The binder covers a surface of 8-oxo-dGTP diphosphatase where several loops meet neighbouring strands and helices, mixing hydrophobic side chains, acidic groups and exposed backbone. It is a 69-residue minibinder that contacts this target through two helices.

Target sequence: MIQVAAAIIENVQGKILIARRKEGKSQGGLWEFPGGKIEADETAEECLRRELREEMNIEIDPYEFFGENEHFYGDVHISLIAYKAKFLGGEMKLVDHDDYEWVSLNQLNEFVFAPADVKFVEILLLLMR

Starting binder: MLKNLSPEEMREVERKALRRIKDFERAVVGNYYYYREDGYSEEETASILSQMLEAFLKQMEMFLRANVF

Predicted structure:
């Protein structure tokens, strides 16, 4: 089982960062909460700080466990571990994504998310109610 | 309970829904080729695309609940 961390990043305006995976990659064209595979000897939080620097050139503060979702892509079993995070700064530069948006909670259902991320979208929409 | 939408509001809901369907169609086609070229069998690829479809239908339900129901 592969452990993957995802960050639900909120800026000072209360908007959440979402990013679209590049076409020609696994789950390409679908939106996700950005993150990556947790490496040996790092925590989910350490992974998220590293990945967001590498993938998007931003600094974040992962501060609260949000949830976990197990998912299968064929024979690949993943555990997607989500953390709430604060945006600390940086100028967005995309590596493996082709688009990003800062969205309010009520805009989340305007995007088509990868299957593993849908659980977190659903939870976030329920919190808005 | 159904929302009381004006014709203009209903047209906007329809436009958003159709855009989601089109975006999903592109993602399905692209991912079919990706997984097949990445060595996944036809059965594995179909399973992954079915998961994407199930997730899309769930997301469409969430969209309709927010805008229509």
């Amino acid at each position: 089982m592969i452990q993957v961390a995802a960050a639900i990043i909120e800026n000072v305006q209360g908007k959440i960062l979402i990013a679209r995976r590049k076409e020609g990659k696994s789950q390409g064209g679908l939106w996700e909460f950005p993150g990556g595979k947790i490496e040996a000897d790092e925590t989910a939080e350490e992974c998220l700080r590293r990945e967001l620097r590498e993938e998007m050139n931003i600094e974040i503060d992962p501060y609260e466990f949000f949830g976990e979702n197990e998912h299968f892509y064929g024979d690949v079993h993943i555990s997607l571990i989500a953390y709430k995070a604060k945006f600390l700064g940086g100028e967005m530069k995309l590596v493996d994504h082709d688009d990003y948006e800062w969205v309010s909670l009520n805009q989340l259902n305007e995007f088509v998310f990868a299957p593993a991320d849908v659980k977190f979208v659903e939870i976030l929409l329920l919190l808005m109610r | 309970m159904l929302k009381n939408l004006s014709p203009e509001e209903m047209r906007e809901v329809e436009r958003k829904a159709l855009r989601r369907i089109k975006d999903f169609e592109r993602a399905v086609v692209g991912n079919y080729y990706y997984y097949r070229e990445d060595g996944y069998s036809e059965e594995e690829t179909a399973s992954i695309l079915s998961q994407m479809l199930e997730a899309f239908l769930k997301q469409m339900e969430m969209f309709l609940r927010a805008n229509v129901f």

All structures and outcomes here come from computation, not measurement. Each step mutates the template, meaning the best binder so far.

## Step 1

Q: Binder Tyr40 grazes target Val76, and Met52 rests against target Gln27, Leu30 and Pro115. Should I expect Tyr40Met with Met52Glu to boost binding?

A: No, expect a steep decline. Met40 has no stable contact, Glu52 loses target Gln27, and binder Asn31 and Tyr35 each lose a hydrogen bond. Placing a charge against hydrophobic side chains may be costly.

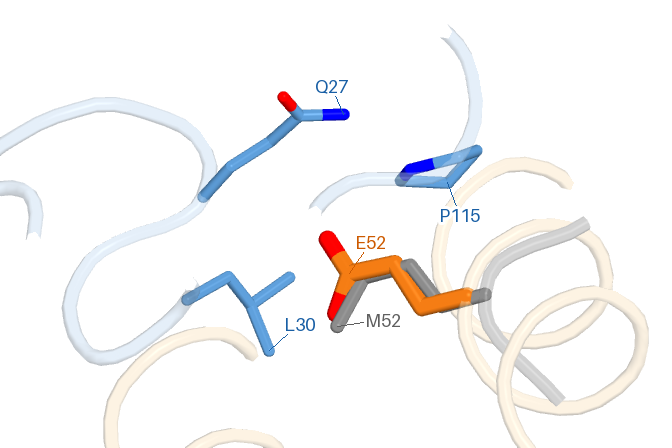
Met52Glu beside target Gln27, Leu30 and Pro115, with the old side chain gray, the new one orange and target residues blue. Dashes in these pictures mark polar contacts in a single prediction; only those that persist from model to model count as bonds in the text.

## Step 2

Q: Binder Arg20 touches target Glu110 and Val112, Tyr35 hydrogen-bonds to target Ser26 and Gln27, and Phe56 meets target Val112. Is the Arg20Tyr, Tyr35Asn and Phe56Ile variant worth pursuing?

A: No, it is predicted to bind far worse. It cannot be placed reliably on the target, so contacts cannot explain the loss.

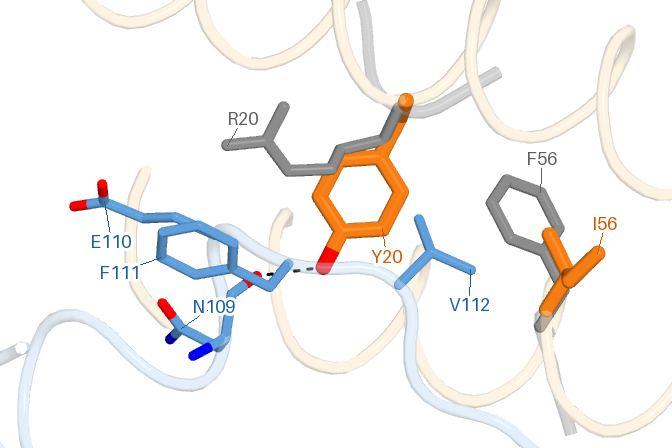
Arg20Tyr and Phe56Ile near target Glu110 and Val112.

## Step 3

Q: Binder Ala46 has no stable contact, while Gln51 hydrogen-bonds to the backbone of target Phe72. Rank Ala46Gly with Gln51Asp against the template: which binds more strongly?

A: The variant is predicted to be stronger and becomes the template. Gly46 stays out of contact, while Asp51 hydrogen-bonds to target His71 and touches Pro115. Pairing a carboxylate with histidine plausibly outweighs contacts lost by binder Tyr35 and Met52, though neither mutation is tested alone.

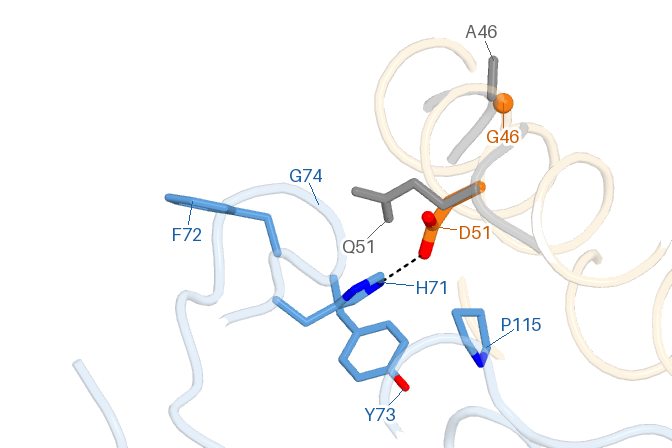
Gln51Asp and Ala46Gly, with target His71, Phe72 and Pro115.

## Step 4

Q: Binder Asp38 makes no lasting target contact. Excuse the basic question, but what does Asp38Asn do to affinity?

A: It leaves predicted affinity about the same, and the template stays. Asn38 also finds no partner.

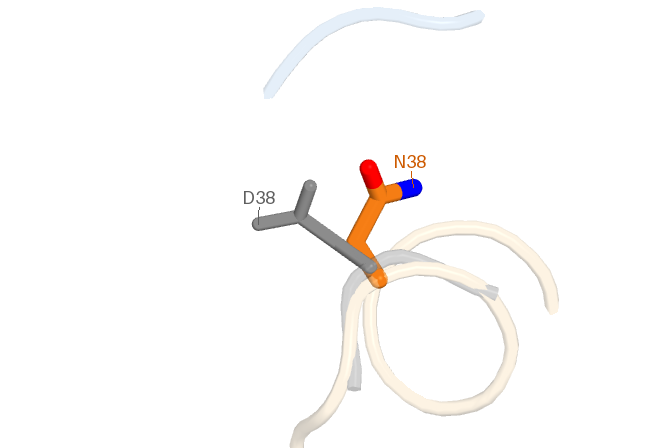
Asp38Asn, with no target residue close enough to draw.

## Step 5

Q: Binder Arg20 hydrogen-bonds to the target backbone at Asn109 and Glu110 and lies against Glu110 and Val112. What does Arg20Met do to the strength of the complex?

A: It strengthens the modelled complex and is carried forward. Met20 gives up the hydrogen bonds but keeps the packing, and binder Phe63 gains contact with target Glu110. An uncharged chain may be cheaper to bury here.

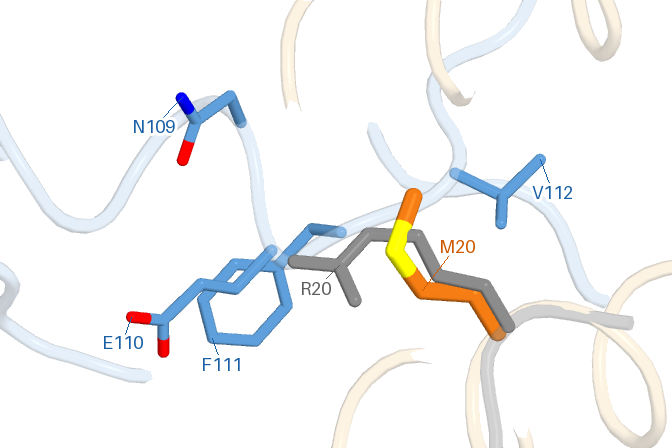
Arg20Met beside target Asn109, Glu110 and Val112.

## Step 6

Q: Binder Asn31 hydrogen-bonds to the target backbone at Gln27 and Gly28, Ile48 contacts target Tyr73 and Gly74, and Ala66 grazes target Asn109. Should I expect a boost from Asn31Tyr, Ile48Val and Ala66Ile?

A: No, expect a large drop. Ile66 reaches target Asn109 and Leu125, but Tyr31 and Val48 hardly meet the target, and binder Tyr35 and Met52 lose contacts. Losing asparagine's backbone bonds probably contributes.

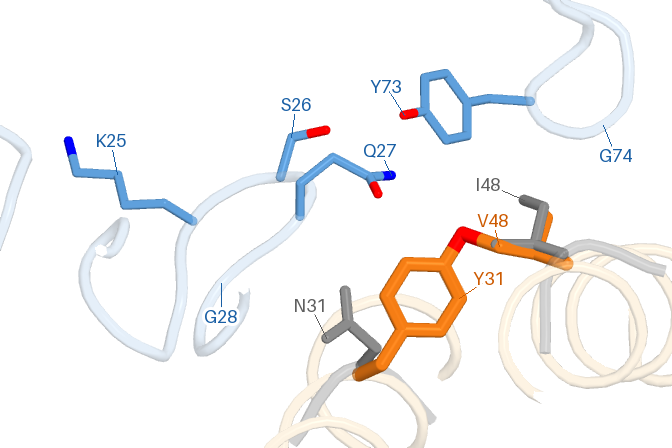
Asn31Tyr and Ile48Val near target Gln27, Gly28, Tyr73 and Gly74.

## Step 7

Q: Binder Tyr34 lies along target Gly24, Lys25 and Ser26. Is Tyr34Glu worth pursuing?

A: Not for binding, which is predicted to be essentially unchanged. Glu34 touches only target Gly24, suggesting that the ring's wider coverage adds little.

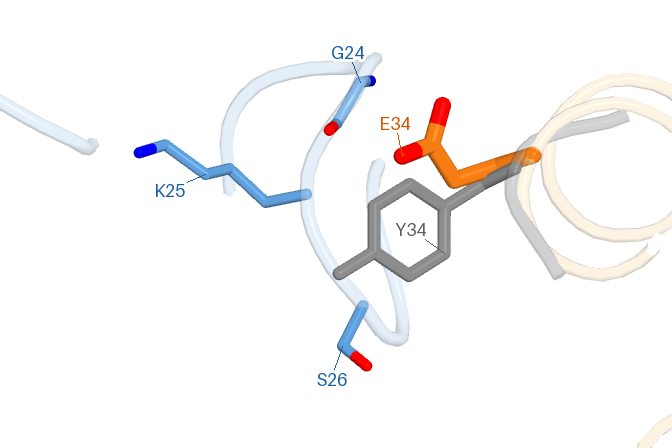
Tyr34Glu beside target Gly24, Lys25 and Ser26.

## Step 8

Q: Binder Lys22 has no regular target partner. Which binds more strongly, Lys22Ala or the template?

A: Neither; the predictions look equivalent. Ala22 is likewise out of contact, which probably explains the tolerance.

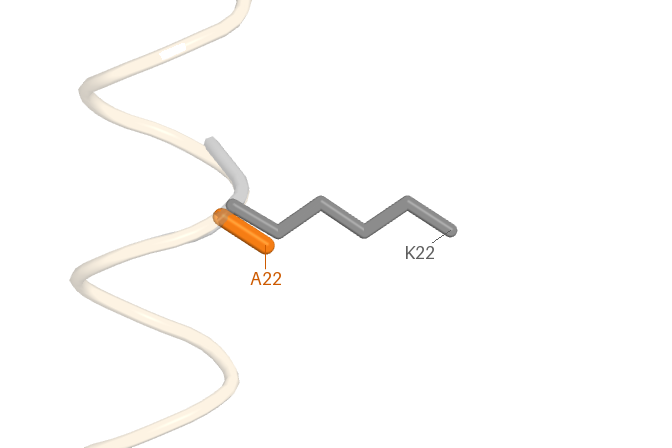
Lys22Ala, with no target residue within drawing range.

## Step 9

Q: Binder Lys16 forms a salt bridge with target Glu110, and Phe24 brushes target Val112. What do Lys16Asn and Phe24Leu do to affinity?

A: They leave computed affinity roughly where it is and are not kept. Asn16 only skims target Glu110, and Leu24 has no stable contact. The salt bridge seems dispensable, although a new hydrogen bond from binder Arg19 to the backbone of target Glu110 may compensate.

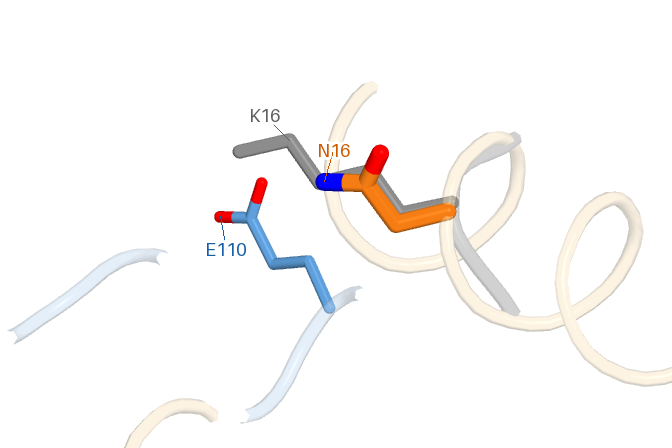
Lys16Asn beside target Glu110.

## Step 10

Q: Binder Leu18 has no lasting contact, while Gln59 nestles against target Val112, Phe113 and Val118 and hydrogen-bonds to the Phe113 backbone. What do Leu18Glu and Gln59Ser do to the strength of the complex?

A: They are predicted to weaken it. Glu18 remains out of contact, and Ser59 only grazes the target. Serine is probably too short to fill this site.

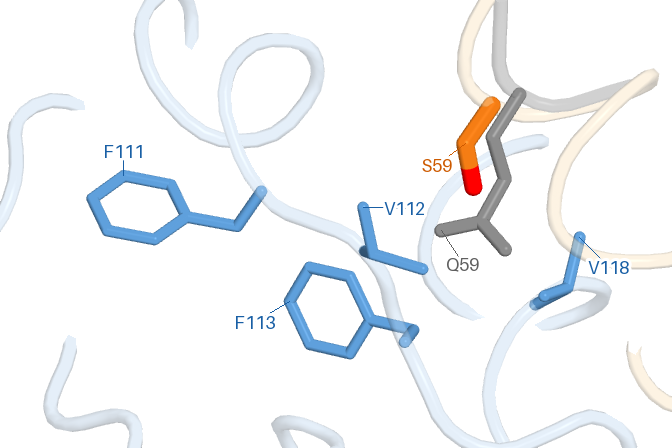
Gln59Ser near target Val112, Phe113 and Val118.

## Step 11

Q: Binder Glu44 sits near the like charge of target Asp75, Gln59 contacts target Val112, Phe113 and Val118, and Met62 touches target Glu122. Should I expect Glu44Tyr, Gln59Ile and Met62Tyr to boost binding?

A: Yes, a boost is predicted, and all three enter the template. Tyr44 hydrogen-bonds to target Asp75 and the backbone of Tyr73 and Asp75. Ile59 fits against target Asn109, Val118 and Val121, while Tyr62 hydrogen-bonds to target Glu122 and leans on Leu125. Relieved repulsion and better hydrophobic packing may both help, but their shares cannot be separated.

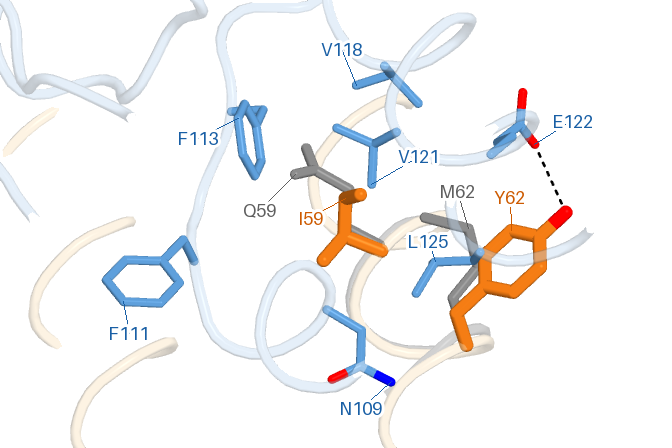
Gln59Ile and Met62Tyr near target Val118, Val121, Glu122 and Leu125.

## Step 12

Q: Binder Tyr34 covers target Gly24 to Ser26, while Asp51 and Tyr62 hydrogen-bond to target His71 and Glu122, respectively. Is the Tyr34Trp, Asp51Ala and Tyr62Leu variant worth pursuing?

A: No, it is expected to bind worse. Trp34 bonds to the backbone of target Gly24, Ala51 touches target Tyr73 and Pro115, and Leu62 retains packing. However, hydrogen bonds to target His71 and Glu122 disappear, as do those from binder Tyr44 to target Asp75, which may outweigh the gains.

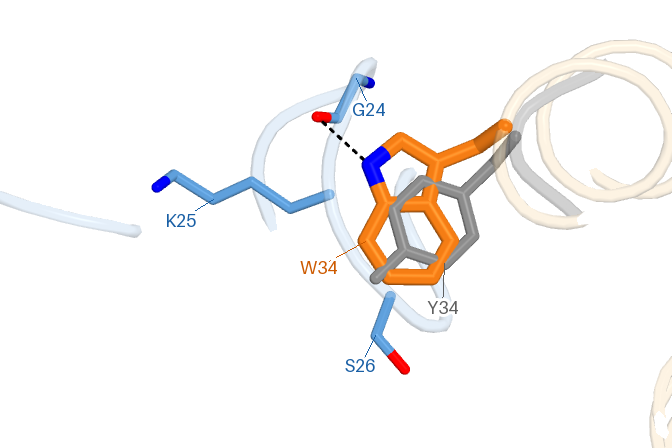
Tyr34Trp beside target Gly24, Lys25 and Ser26.

## Step 13

Q: Binder Ile59 presses against target Asn109, Val118 and Val121. Rank Ile59Ser against the template: which binds more strongly?

A: The template is predicted to bind more strongly. Ser59 merely brushes target Asn109 and Phe111, and binder Lys58 loses its packing against target Glu122. This single mutation suggests that position 59 needs enough bulk to reach the target's valines.

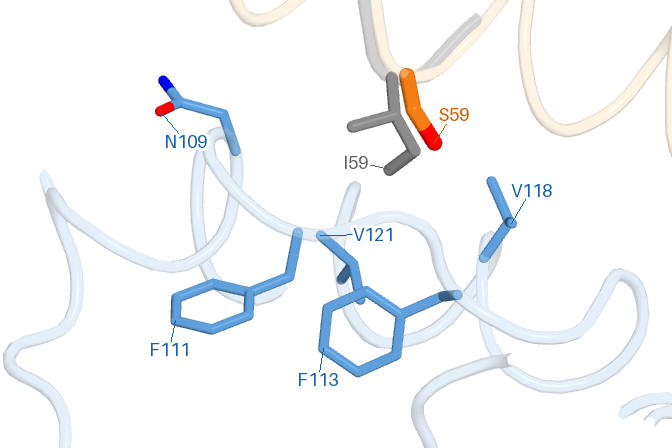
Ile59Ser near target Asn109, Val118 and Val121.

## Step 14

Q: Binder Met20 touches target Glu110, Ile59 meets target Asn109, Val118 and Val121, and Tyr62 engages target Glu122 and Leu125. Put simply, what do Met20Lys, Ile59Thr and Tyr62Ser do to affinity?

A: They reduce predicted affinity. Lys20 and Ser62 both hydrogen-bond to target Asn109, but Thr59 keeps only target Val118, and the tyrosine's contacts vanish. The new polar bonds apparently cannot replace what the larger side chains provide.

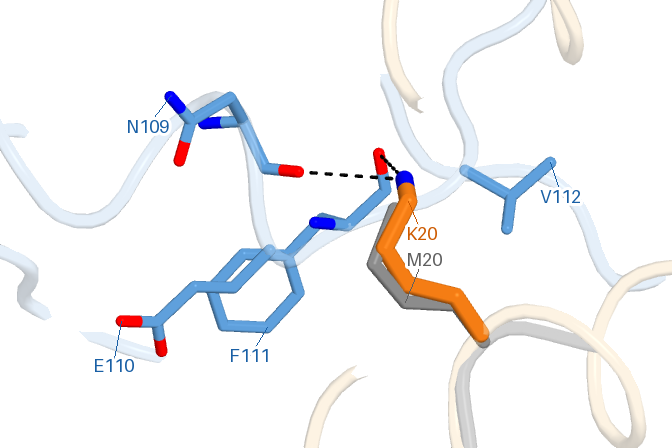
Met20Lys beside target Asn109, Glu110 and Phe111.

## Step 15

Q: Binder Asp23 skims target Val112, while Asp51 and Tyr62 bond to target His71 and Glu122. What do Asp23Tyr, Asp51Met and Tyr62Lys do to the strength of the complex?

A: They weaken the modelled complex. Tyr23 grazes the target's Arg20, Met51 lies on target Phe72, Tyr73 and Pro115, and Lys62 on target Glu122 and Leu125. As in step 12, hydrogen bonds to target His71, Asp75 and Glu122 are lost, a plausible shared cause.

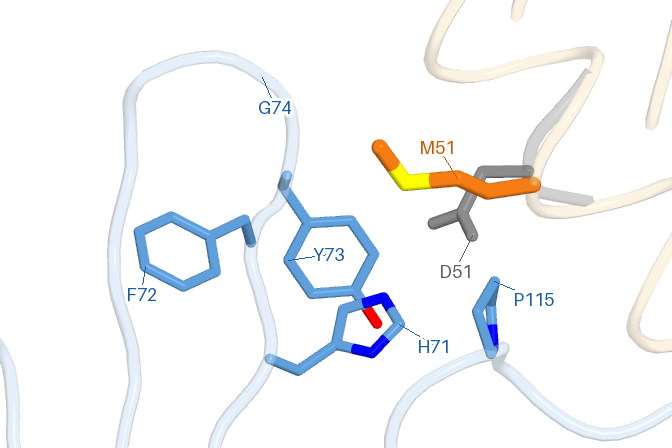
Asp51Met near target His71, Phe72, Tyr73 and Pro115.

## Step 16

Q: Binder Phe24 touches target Val112, Asn31 bonds to the backbone of target Gln27 and Gly28, and Tyr35 rests on target Ser26. Should I expect Phe24Leu, Asn31Ile and Tyr35Ser to boost binding?

A: No, expect a severe decline. No reliable binding arrangement emerges, so the new contacts are unknown. Since Phe24Leu is tolerated in step 9, suspicion falls on the other two mutations.

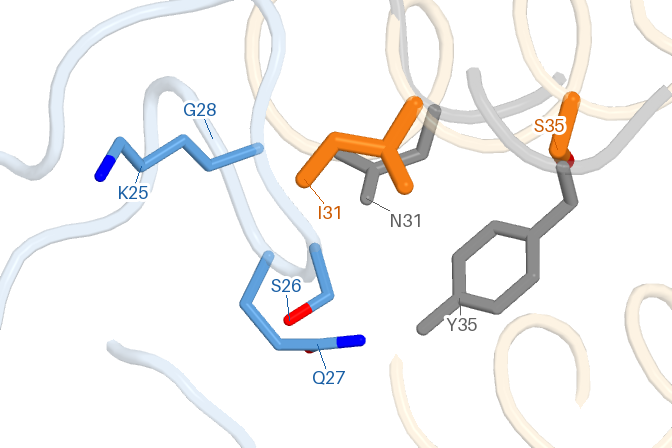
Asn31Ile and Tyr35Ser, overlaid on the template's pose, near target Ser26, Gln27 and Gly28.

## Step 17

Q: Binder Ala55 sits against target Pro115. Is Ala55Tyr worth pursuing?

A: Not for binding; the prediction is about the same. Tyr55 additionally reaches target His71 and Val118, but binder Lys58 loses packing against target Val118 and Glu122, so gains and losses may cancel.

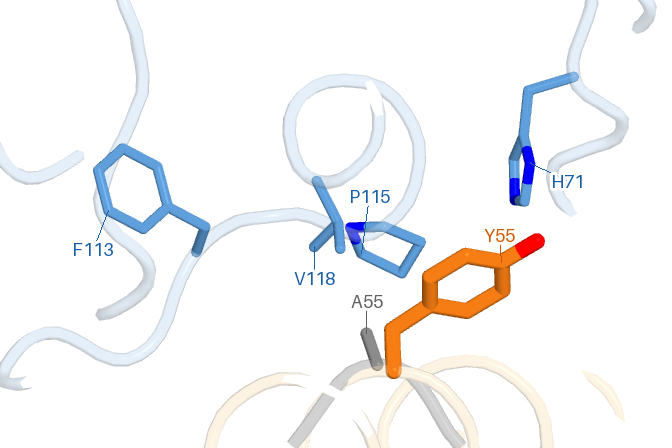
Ala55Tyr near target His71, Pro115 and Val118.

## Step 18

Q: Binder Tyr44 and Asp51 hydrogen-bond to target Asp75 and His71, and Ile59 contacts target Asn109, Val118 and Val121. Which binds more strongly, the template or a variant with Tyr44Arg, Asp51Gln and Ile59Gln?

A: The prediction favors the template. Arg44 forms a salt bridge with target Asp75, and both glutamines recover their original backbone bonds. Charge pairing seems insufficient to offset the combined loss of the template's contacts.

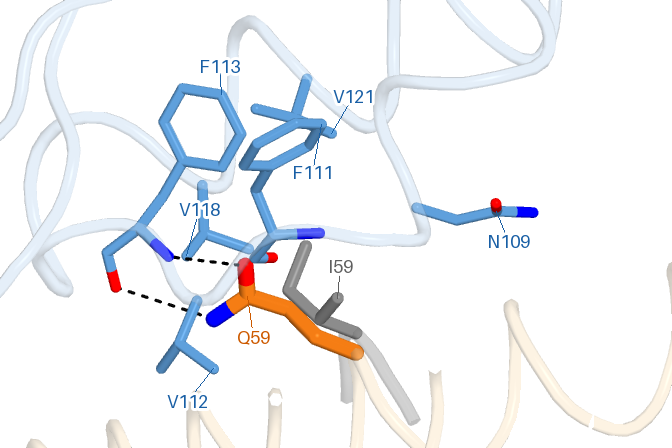
Ile59Gln near target Val112, Phe113, Val118 and Val121.

## Step 19

Q: Binder Met20 rests on target Glu110. Forgive a simple question, but what does Met20Leu do to affinity?

A: It leaves predicted affinity essentially alone and is not kept. Leu20 touches target Glu110 and Phe111, so a similarly sized hydrophobic chain seems to serve equally well.

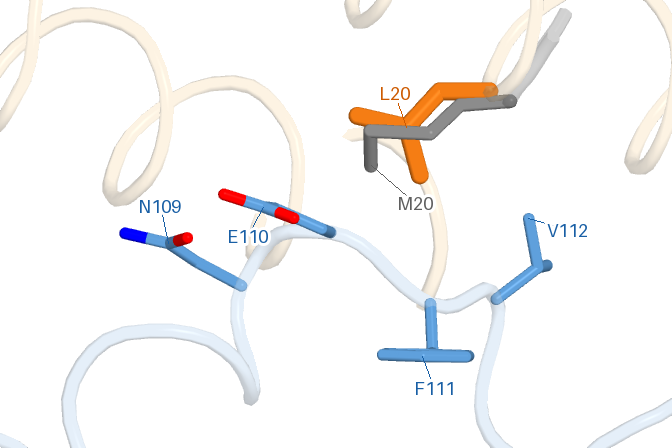
Met20Leu beside target Glu110 and Phe111.

## The best design

The best design comes from step 11 and carries Arg20Met, Glu44Tyr, Ala46Gly, Gln51Asp, Gln59Ile and Met62Tyr. It is predicted to bind far better than the starting binder, with a confidently modelled interface.

Final binder: MLKNLSPEEMREVERKALRMIKDFERAVVGNYYYYREDGYSEEYTGSILSDMLEAFLKIMEYFLRANVF

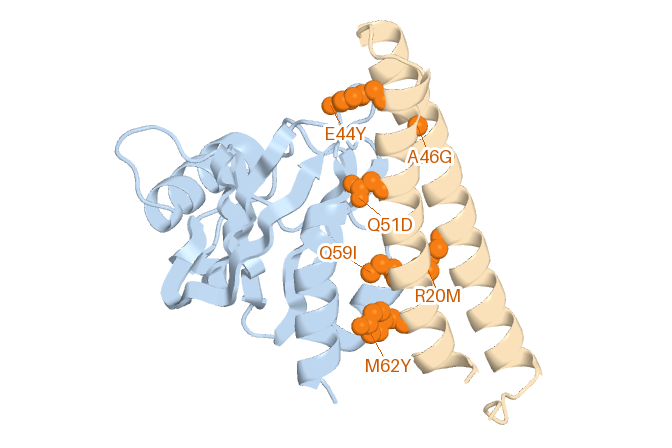
The final complex, with the target pale blue, the binder pale orange and side chains that differ from the start as orange spheres.

## What this target wants

The predictions favor a substantial hydrophobic side chain, such as isoleucine, at binder position 59 against target Val118 and Val121, and methionine or leucine at position 20. They also favor designs combining packing with hydrogen bonds: binder Tyr44 to target Asp75, binder Asp51 to target His71, and binder Tyr62 to target Glu122. Binder Asn31 and Tyr35 appear worth preserving along the target loop from Ser26 to Gly28, as does binder Met52 against target Leu30. Evidence for these six positions comes only from combined mutations.

The predictions argue against serine at binder position 59 and, less directly, against acidic residues at 44 and 52. The substitutions tried at 16, 22, 24, 34, 38 and 55 make little difference when the key positions stay intact, so extra contact alone does not ensure a better predicted binder.